# Side-chain swaps in a minibinder for methylmalonyl-CoA epimerase

The target is a bacterial methylmalonyl-CoA epimerase, an enzyme that interconverts the two epimers of methylmalonyl-CoA.

Target sequence: MYMKIDHIGIAVEDLEAGLEFYRDALGLEYKGQEEVEEQGVKVAFLKIGESKIELLEPLHEDSPIAKFLSKRGEGIHHIAYLVDNIDEKVSVMDAKGVRFIGDEPTEGAGNKKIIFIHPKSTKGVLTELCQPKN

Starting binder, 73 residues in three helices: SHEESAEARLLRMMKNALKLARTGKASKKELKAIRKSIVTFLAWFIAGDGDTDELFAKFSSFEKEYKKLIKAA

Folding the sequences together gives this model.
């Protein structure tokens, strides 16, 4: 069974300030940024090996990232694990009492499957499982 | 002007998704992509301690109907 960290999402108040550390001081490879209007966030992508750091800045007060910042401050928002068979993984974890957000993986644009695990099951870190799109 | 809260936006996203699905005009692929956006938004909201029994009941009700509409699309 294959698994690795796909990305770590980090909530930040200001994207450029976050880049000063991750791109400039730490030296991660900057891969660009985009606005994701449906989530109300601006995302900066930084590559490290086969993984990514994603800096998440809220676009508006109605962003879930704005909510996170108001309650938790800046920091790790979620960790995503890449798995080779998400349905099989969910079945095994469900039998162990893991609490998922939604009762099945999502399917959509990009052909990537994802499912989220509630922070109550993960010692407080919103956790994502994703299956590559091939 | 005035912006809605993250919770209000999530509820509106679910309402609009059901409205679209009920028209019968959206493809299965489109409806699945919208579900991905809604579930992702919900999860990100929960990370900031947005989880309530009331919100989960509304999401559960949404999921029950929306899945039937995707299957029929």

The site on the target has a largely hydrophobic centre, including Pro64, Ile101, Phe116 and Leu126, against which the binder's second helix lies. Charged target residues such as Glu61, Asp62, Lys67, Arg99 and Asp103 surround it.

All structures and outcomes here are computed predictions, untested by experiment. Each round makes one or more swaps in the template, the best design so far, and is judged against it.

## Round 1: Thr40 to Asn, Gly48 to Phe, Phe59 to Gln

With asparagine in place of Thr40, phenylalanine in place of Gly48 and glutamine in place of Phe59, predicted binding moves sharply downward. In the template, Thr40 rests against target Gln39 and Phe116, Phe59 meets target Gly102, and Gly48 grazes target Lys67, Phe68 and Lys71.

The variant cannot be placed reliably on the target, so its contacts are unknown. Crowding at position 48 or lost nonpolar packing at the others could be responsible. The template stands.

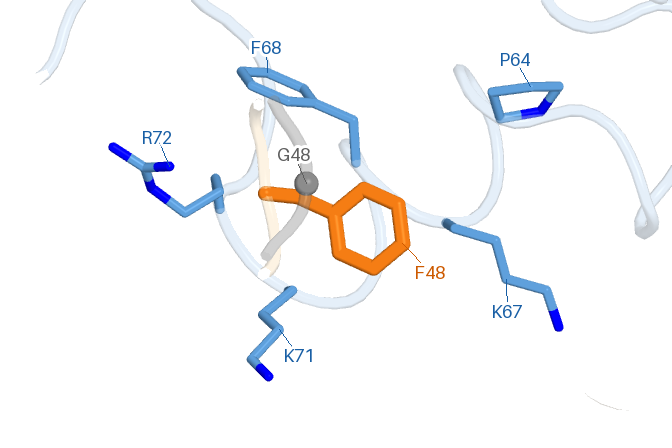
Phenylalanine in place of Gly48 near target Lys67, Phe68 and Lys71, with the old residue gray, the new one orange and the target's residues blue. Only one of the repeated predictions is pictured each time, with dashes for its possible hydrogen bonds; the text goes by what most predictions agree on, which may be fewer bonds.

## Round 2: Phe56 to Glu

Glutamate in place of Phe56 makes modelled binding stronger. The phenylalanine, in helix 3, leans on target His118. Glutamate instead hydrogen-bonds to that histidine and forms a salt bridge with target Arg99, which binder Asp53 now also reaches. An acid probably suits this basic, polar patch better than a nonpolar ring does. The swap enters the template.

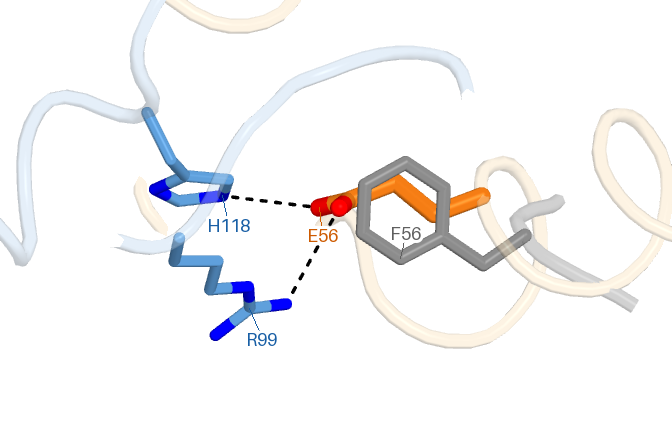
Glutamate in place of Phe56, with target Arg99 and His118.

## Round 3: Lys36 to His

With histidine in place of Lys36, predicted affinity stays about where it was. In helix 2, lysine contacts target Thr106, while histidine hydrogen-bonds to it and also touches target Glu107, Gly108 and Ile114. Binder Lys32 loses its salt bridge to target Glu107, however, so gains and losses may cancel. The template keeps lysine.

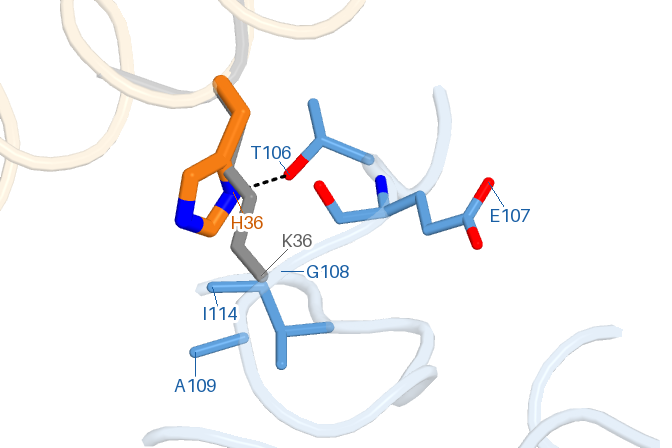
Histidine in place of Lys36, with target Thr106, Glu107, Gly108 and Ile114.

## Round 4: Arg35 to Phe

Here phenylalanine in place of Arg35 keeps computed binding steady. This helix 2 arginine pairs with target Asp103 and hydrogen-bonds to the backbone of target Glu104. The ring lies against target Thr106 instead, while binder Lys67 gains a salt bridge to Glu104. The two arrangements appear comparable, and the swap is set aside.

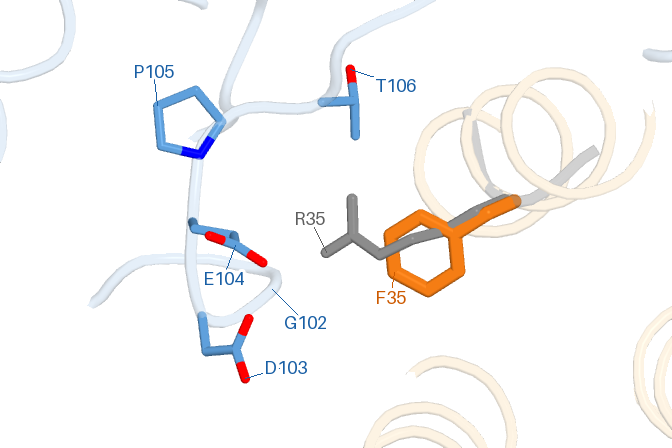
Phenylalanine in place of Arg35, with target Asp103, Glu104 and Thr106.

## Round 5: Lys32 to Arg

Per the model, arginine in place of Lys32 moves binding neither up nor down. The helix 2 lysine's salt bridge to target Glu107 gives way to a glancing contact, suggesting that this pairing contributes little. The template is unchanged.

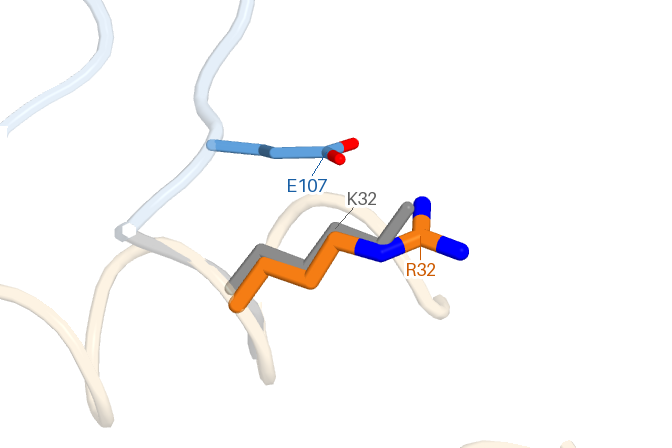
Arginine in place of Lys32, with target Glu107.

## Round 6: Ser5 to Lys

Lysine in place of Ser5 makes predicted binding stronger. From helix 1, serine touches only target Asp62. Lysine keeps that contact and adds a salt bridge to target Glu61. Binder His2 also gains a hydrogen bond to the Glu61 backbone, and binder Arg9 a salt bridge to target Glu37. A long, positive side chain plausibly complements this acidic loop. The swap is carried forward.

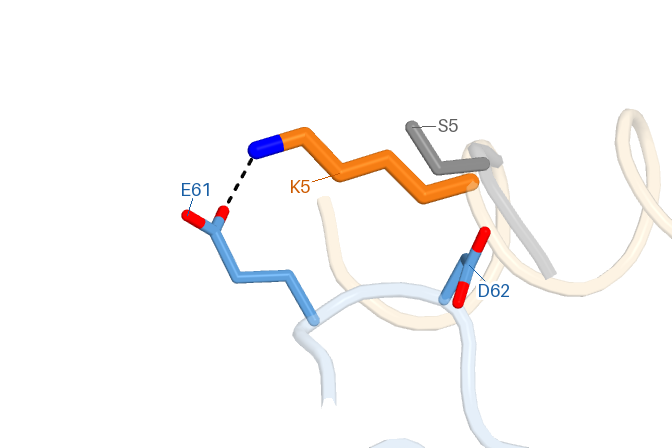
Lysine in place of Ser5, with target Glu61 and Asp62.

## Round 7: Phe45 to Asp, Ala47 to Ile, Glu63 to Tyr

With aspartate in place of Phe45, isoleucine in place of Ala47 and tyrosine in place of Glu63, expected affinity falls steeply. Asp45 adds a salt bridge to target Lys67, Ile47 adds target Pro119 to alanine's packing partners, and Tyr63 removes a like-charge pairing with target Asp103. Binder Lys32 and Arg35 lose some polar contacts.

These contacts do not explain so large a drop. Stripping water from Asp45 or fitting a branched residue into helix 2 may be costly, but no swap is isolated. None is kept.

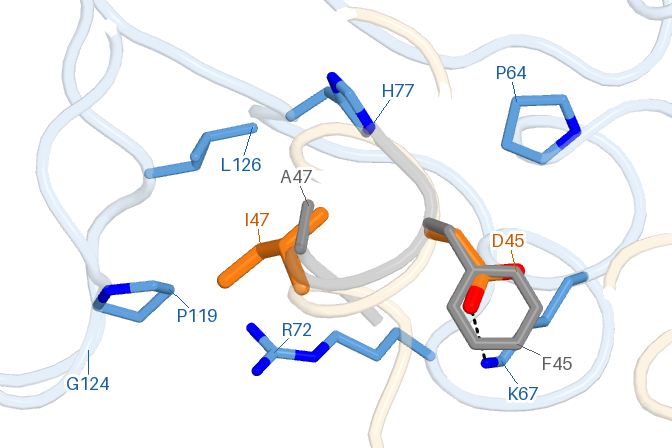
Isoleucine in place of Ala47 and aspartate in place of Phe45, with target Lys67, His77, Pro119 and Leu126.

## Round 8: Arg35 to Leu, Lys36 to His, Asp49 to Gly

Here leucine in place of Arg35, histidine in place of Lys36 and glycine in place of Asp49 together raise modelled binding. Leucine exchanges arginine's polar contacts for packing against target Thr106, to which histidine again hydrogen-bonds. In the binder's loop, glycine gives up a salt bridge to target Arg72 but keeps a backbone hydrogen bond to target Lys67. New salt bridges join binder Glu3 to target Lys67, and binder Lys67 to target Glu104.

A closer fit around Thr106 may help, but histidine alone makes no difference in round 3, so credit belongs to the combination. All three enter the template.

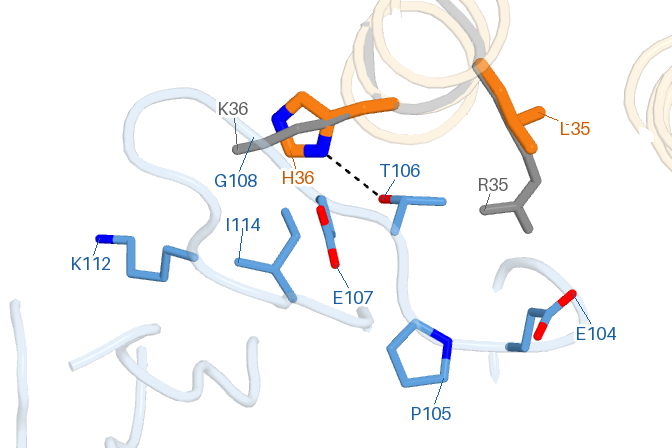
Histidine in place of Lys36 and leucine in place of Arg35, with target Glu104, Thr106, Glu107 and Ile114.

## Round 9: His2 to Pro, Thr23 to Ser, Ser37 to Ala

With proline in place of His2, serine in place of Thr23 and alanine in place of Ser37, computed binding moves neither way. Proline loses histidine's contacts with target Glu61 but still meets target Ala66 and Ser70. Position 23 has no lasting target contact, and Ala37 preserves serine's backbone hydrogen bond to target Gln39, which needs no hydroxyl. The template stands.

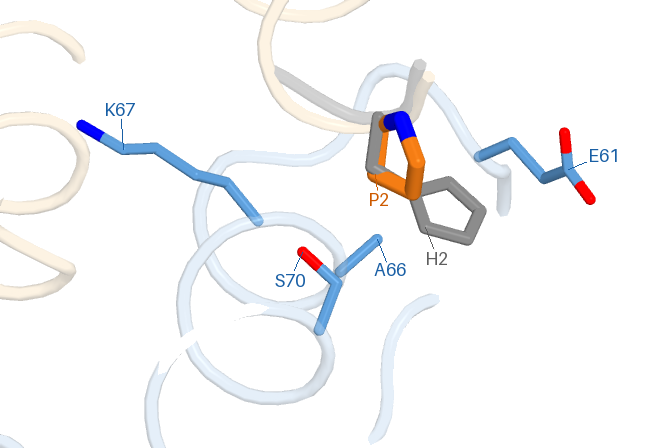
Proline in place of His2, with target Glu61, Ala66 and Ser70.

## Round 10: His2 to Tyr

Tyrosine in place of His2 makes predicted binding no different. Both rings touch target Glu61, Ala66 and Ser70, but tyrosine lacks the hydrogen bond to the Glu61 backbone. As with proline, that bond seems dispensable. Histidine stays.

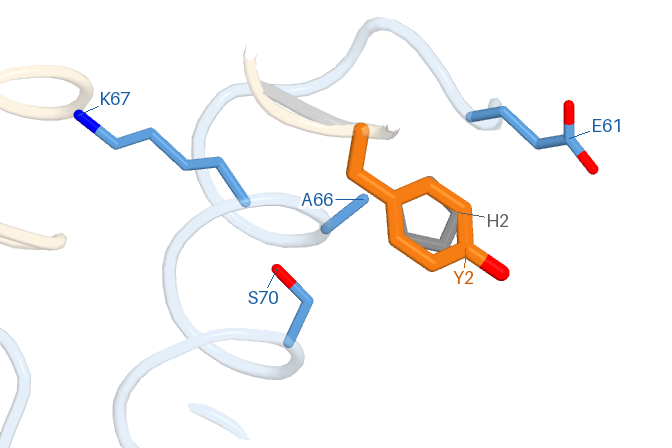
Tyrosine in place of His2, with target Glu61, Ala66 and Ser70.

## Round 11: Trp44 to Met

With methionine in place of Trp44, modelled affinity holds roughly level. From helix 2, tryptophan fills a pocket that includes target Val41, Leu56, Ile65 and Phe116. Methionine retains only target Gln39, Pro64 and His77 as partners. It is still hydrophobic, but the contacts leave this tolerance unexplained. Tryptophan remains.

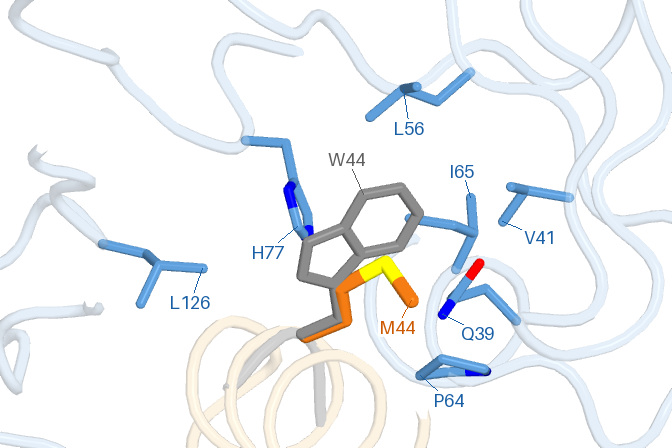
Methionine in place of Trp44, with target Gln39, Val41, Leu56, Pro64 and His77.

## Round 12: Thr52 to Ser

Here serine in place of Thr52 keeps expected binding steady. This loop threonine only brushes target Lys67 and His118, and serine brushes just the latter, so the missing methyl group probably matters little. The swap is not adopted.

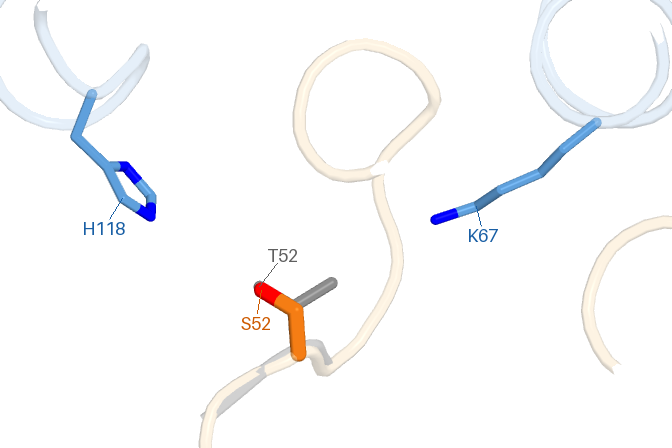
Serine in place of Thr52, with target Lys67 and His118.

## Round 13: Lys5 to Ala, Ala21 to Gly, Trp44 to Phe

Per the model, alanine in place of Lys5, glycine in place of Ala21 and phenylalanine in place of Trp44 move binding neither up nor down. Ala5 loses the salt bridge to target Glu61, and position 21 lies off the interface. Phe44 keeps target Pro64, His77, His78 and Phe116 and adds Leu126, perhaps compensating for its shorter reach. The template is retained.

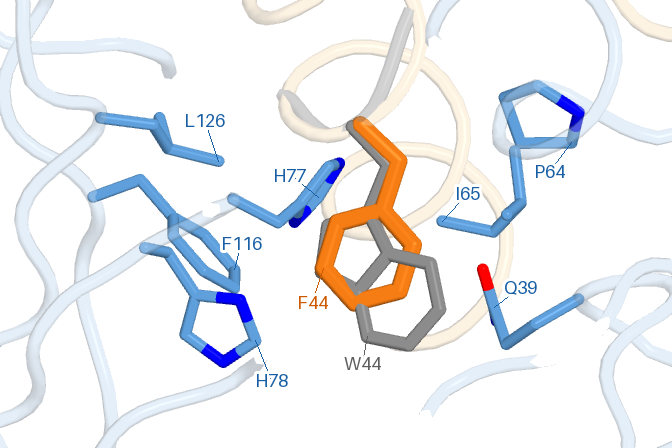
Phenylalanine in place of Trp44, with target Pro64, His77, His78, Phe116 and Leu126.

## Round 14: Lys5 to Met

Methionine in place of Lys5 leaves computed binding much the same. It lies along target Glu61 and Asp62 as lysine does, without the salt bridge. Together with the alanine variant, this suggests that charge alone does not explain round 6. Lysine stays.

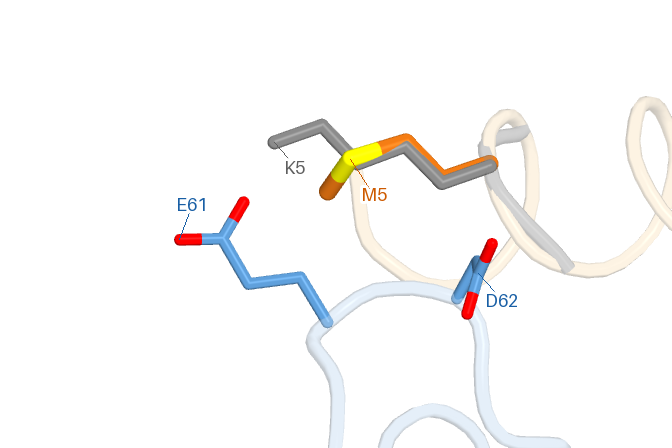
Methionine in place of Lys5, with target Glu61 and Asp62.

## Round 15: Asp53 to Phe

With phenylalanine in place of Asp53, predicted affinity stays about where it was. This helix 3 position loses its salt bridge to target Arg99 and finds no other stable partner. Binder Glu56 still pairs with that arginine, which may suffice. The template keeps aspartate.

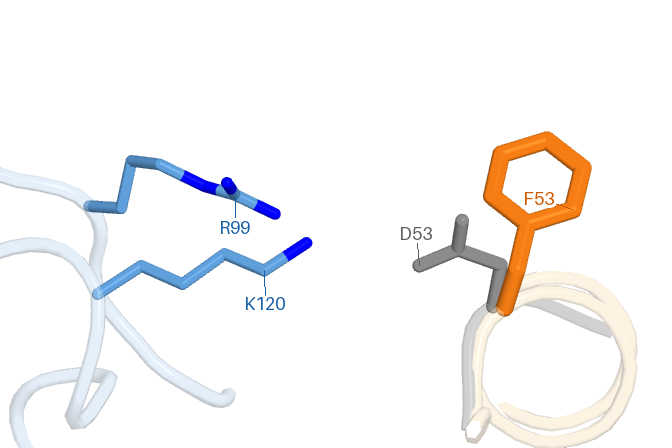
Phenylalanine in place of Asp53, with target Arg99 and Lys120.

## Round 16: Lys67 to Ala

Here alanine in place of the binder's Lys67 keeps modelled binding steady. Salt bridges from helix 3 to target Asp103 and Glu104 disappear. They may be worth little because water competes for exposed charges. The swap is set aside.

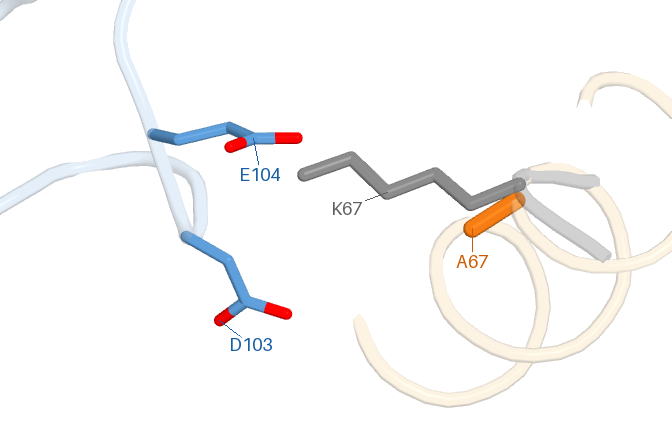
Alanine in place of binder Lys67, with target Asp103 and Glu104.

## The resulting design and what the target favors

The best design is the template from round 8, predicted to bind far better than the start. It carries Lys5, Leu35, His36, Gly49 and Glu56.

Final sequence: SHEEKAEARLLRMMKNALKLARTGKASKKELKAILHSIVTFLAWFIAGGGDTDELEAKFSSFEKEYKKLIKAA

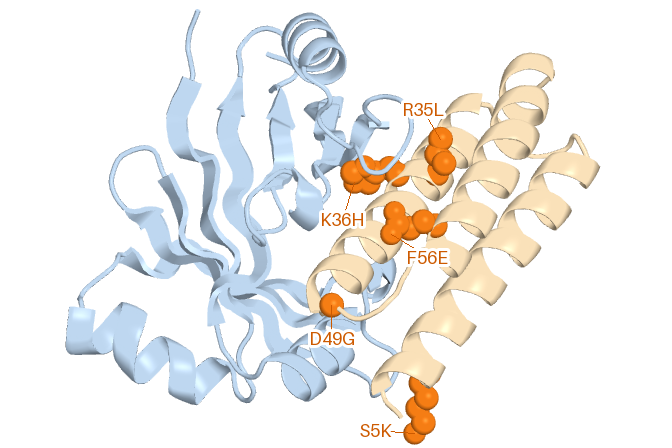
The final complex, with the target pale blue, the binder pale orange and side chains that differ from the start as orange spheres.

The predictions favor a largely nonpolar face on helix 2. Binder Val39, Leu42, Ala43 and Ile46 gather around target Ile101, while Thr40, Phe41, Phe45 and Ala47 extend the binder's footprint. Position 44 occupies the pocket, where tryptophan, methionine and phenylalanine fare similarly.

Around that core, the predictions favor glutamate at binder position 56, facing target Arg99 and His118, and lysine over serine at position 5, although methionine serves as well. Binder Leu35 and His36, beside target Thr106, are favored as a set with Gly49. Salt bridges from binder positions 32, 53 and 67 appear individually expendable.

The combinations to avoid pair extra bulk at binder position 47 or 48 with a polar replacement for Phe45 or Phe59, although the share of each swap in those predicted losses is unknown.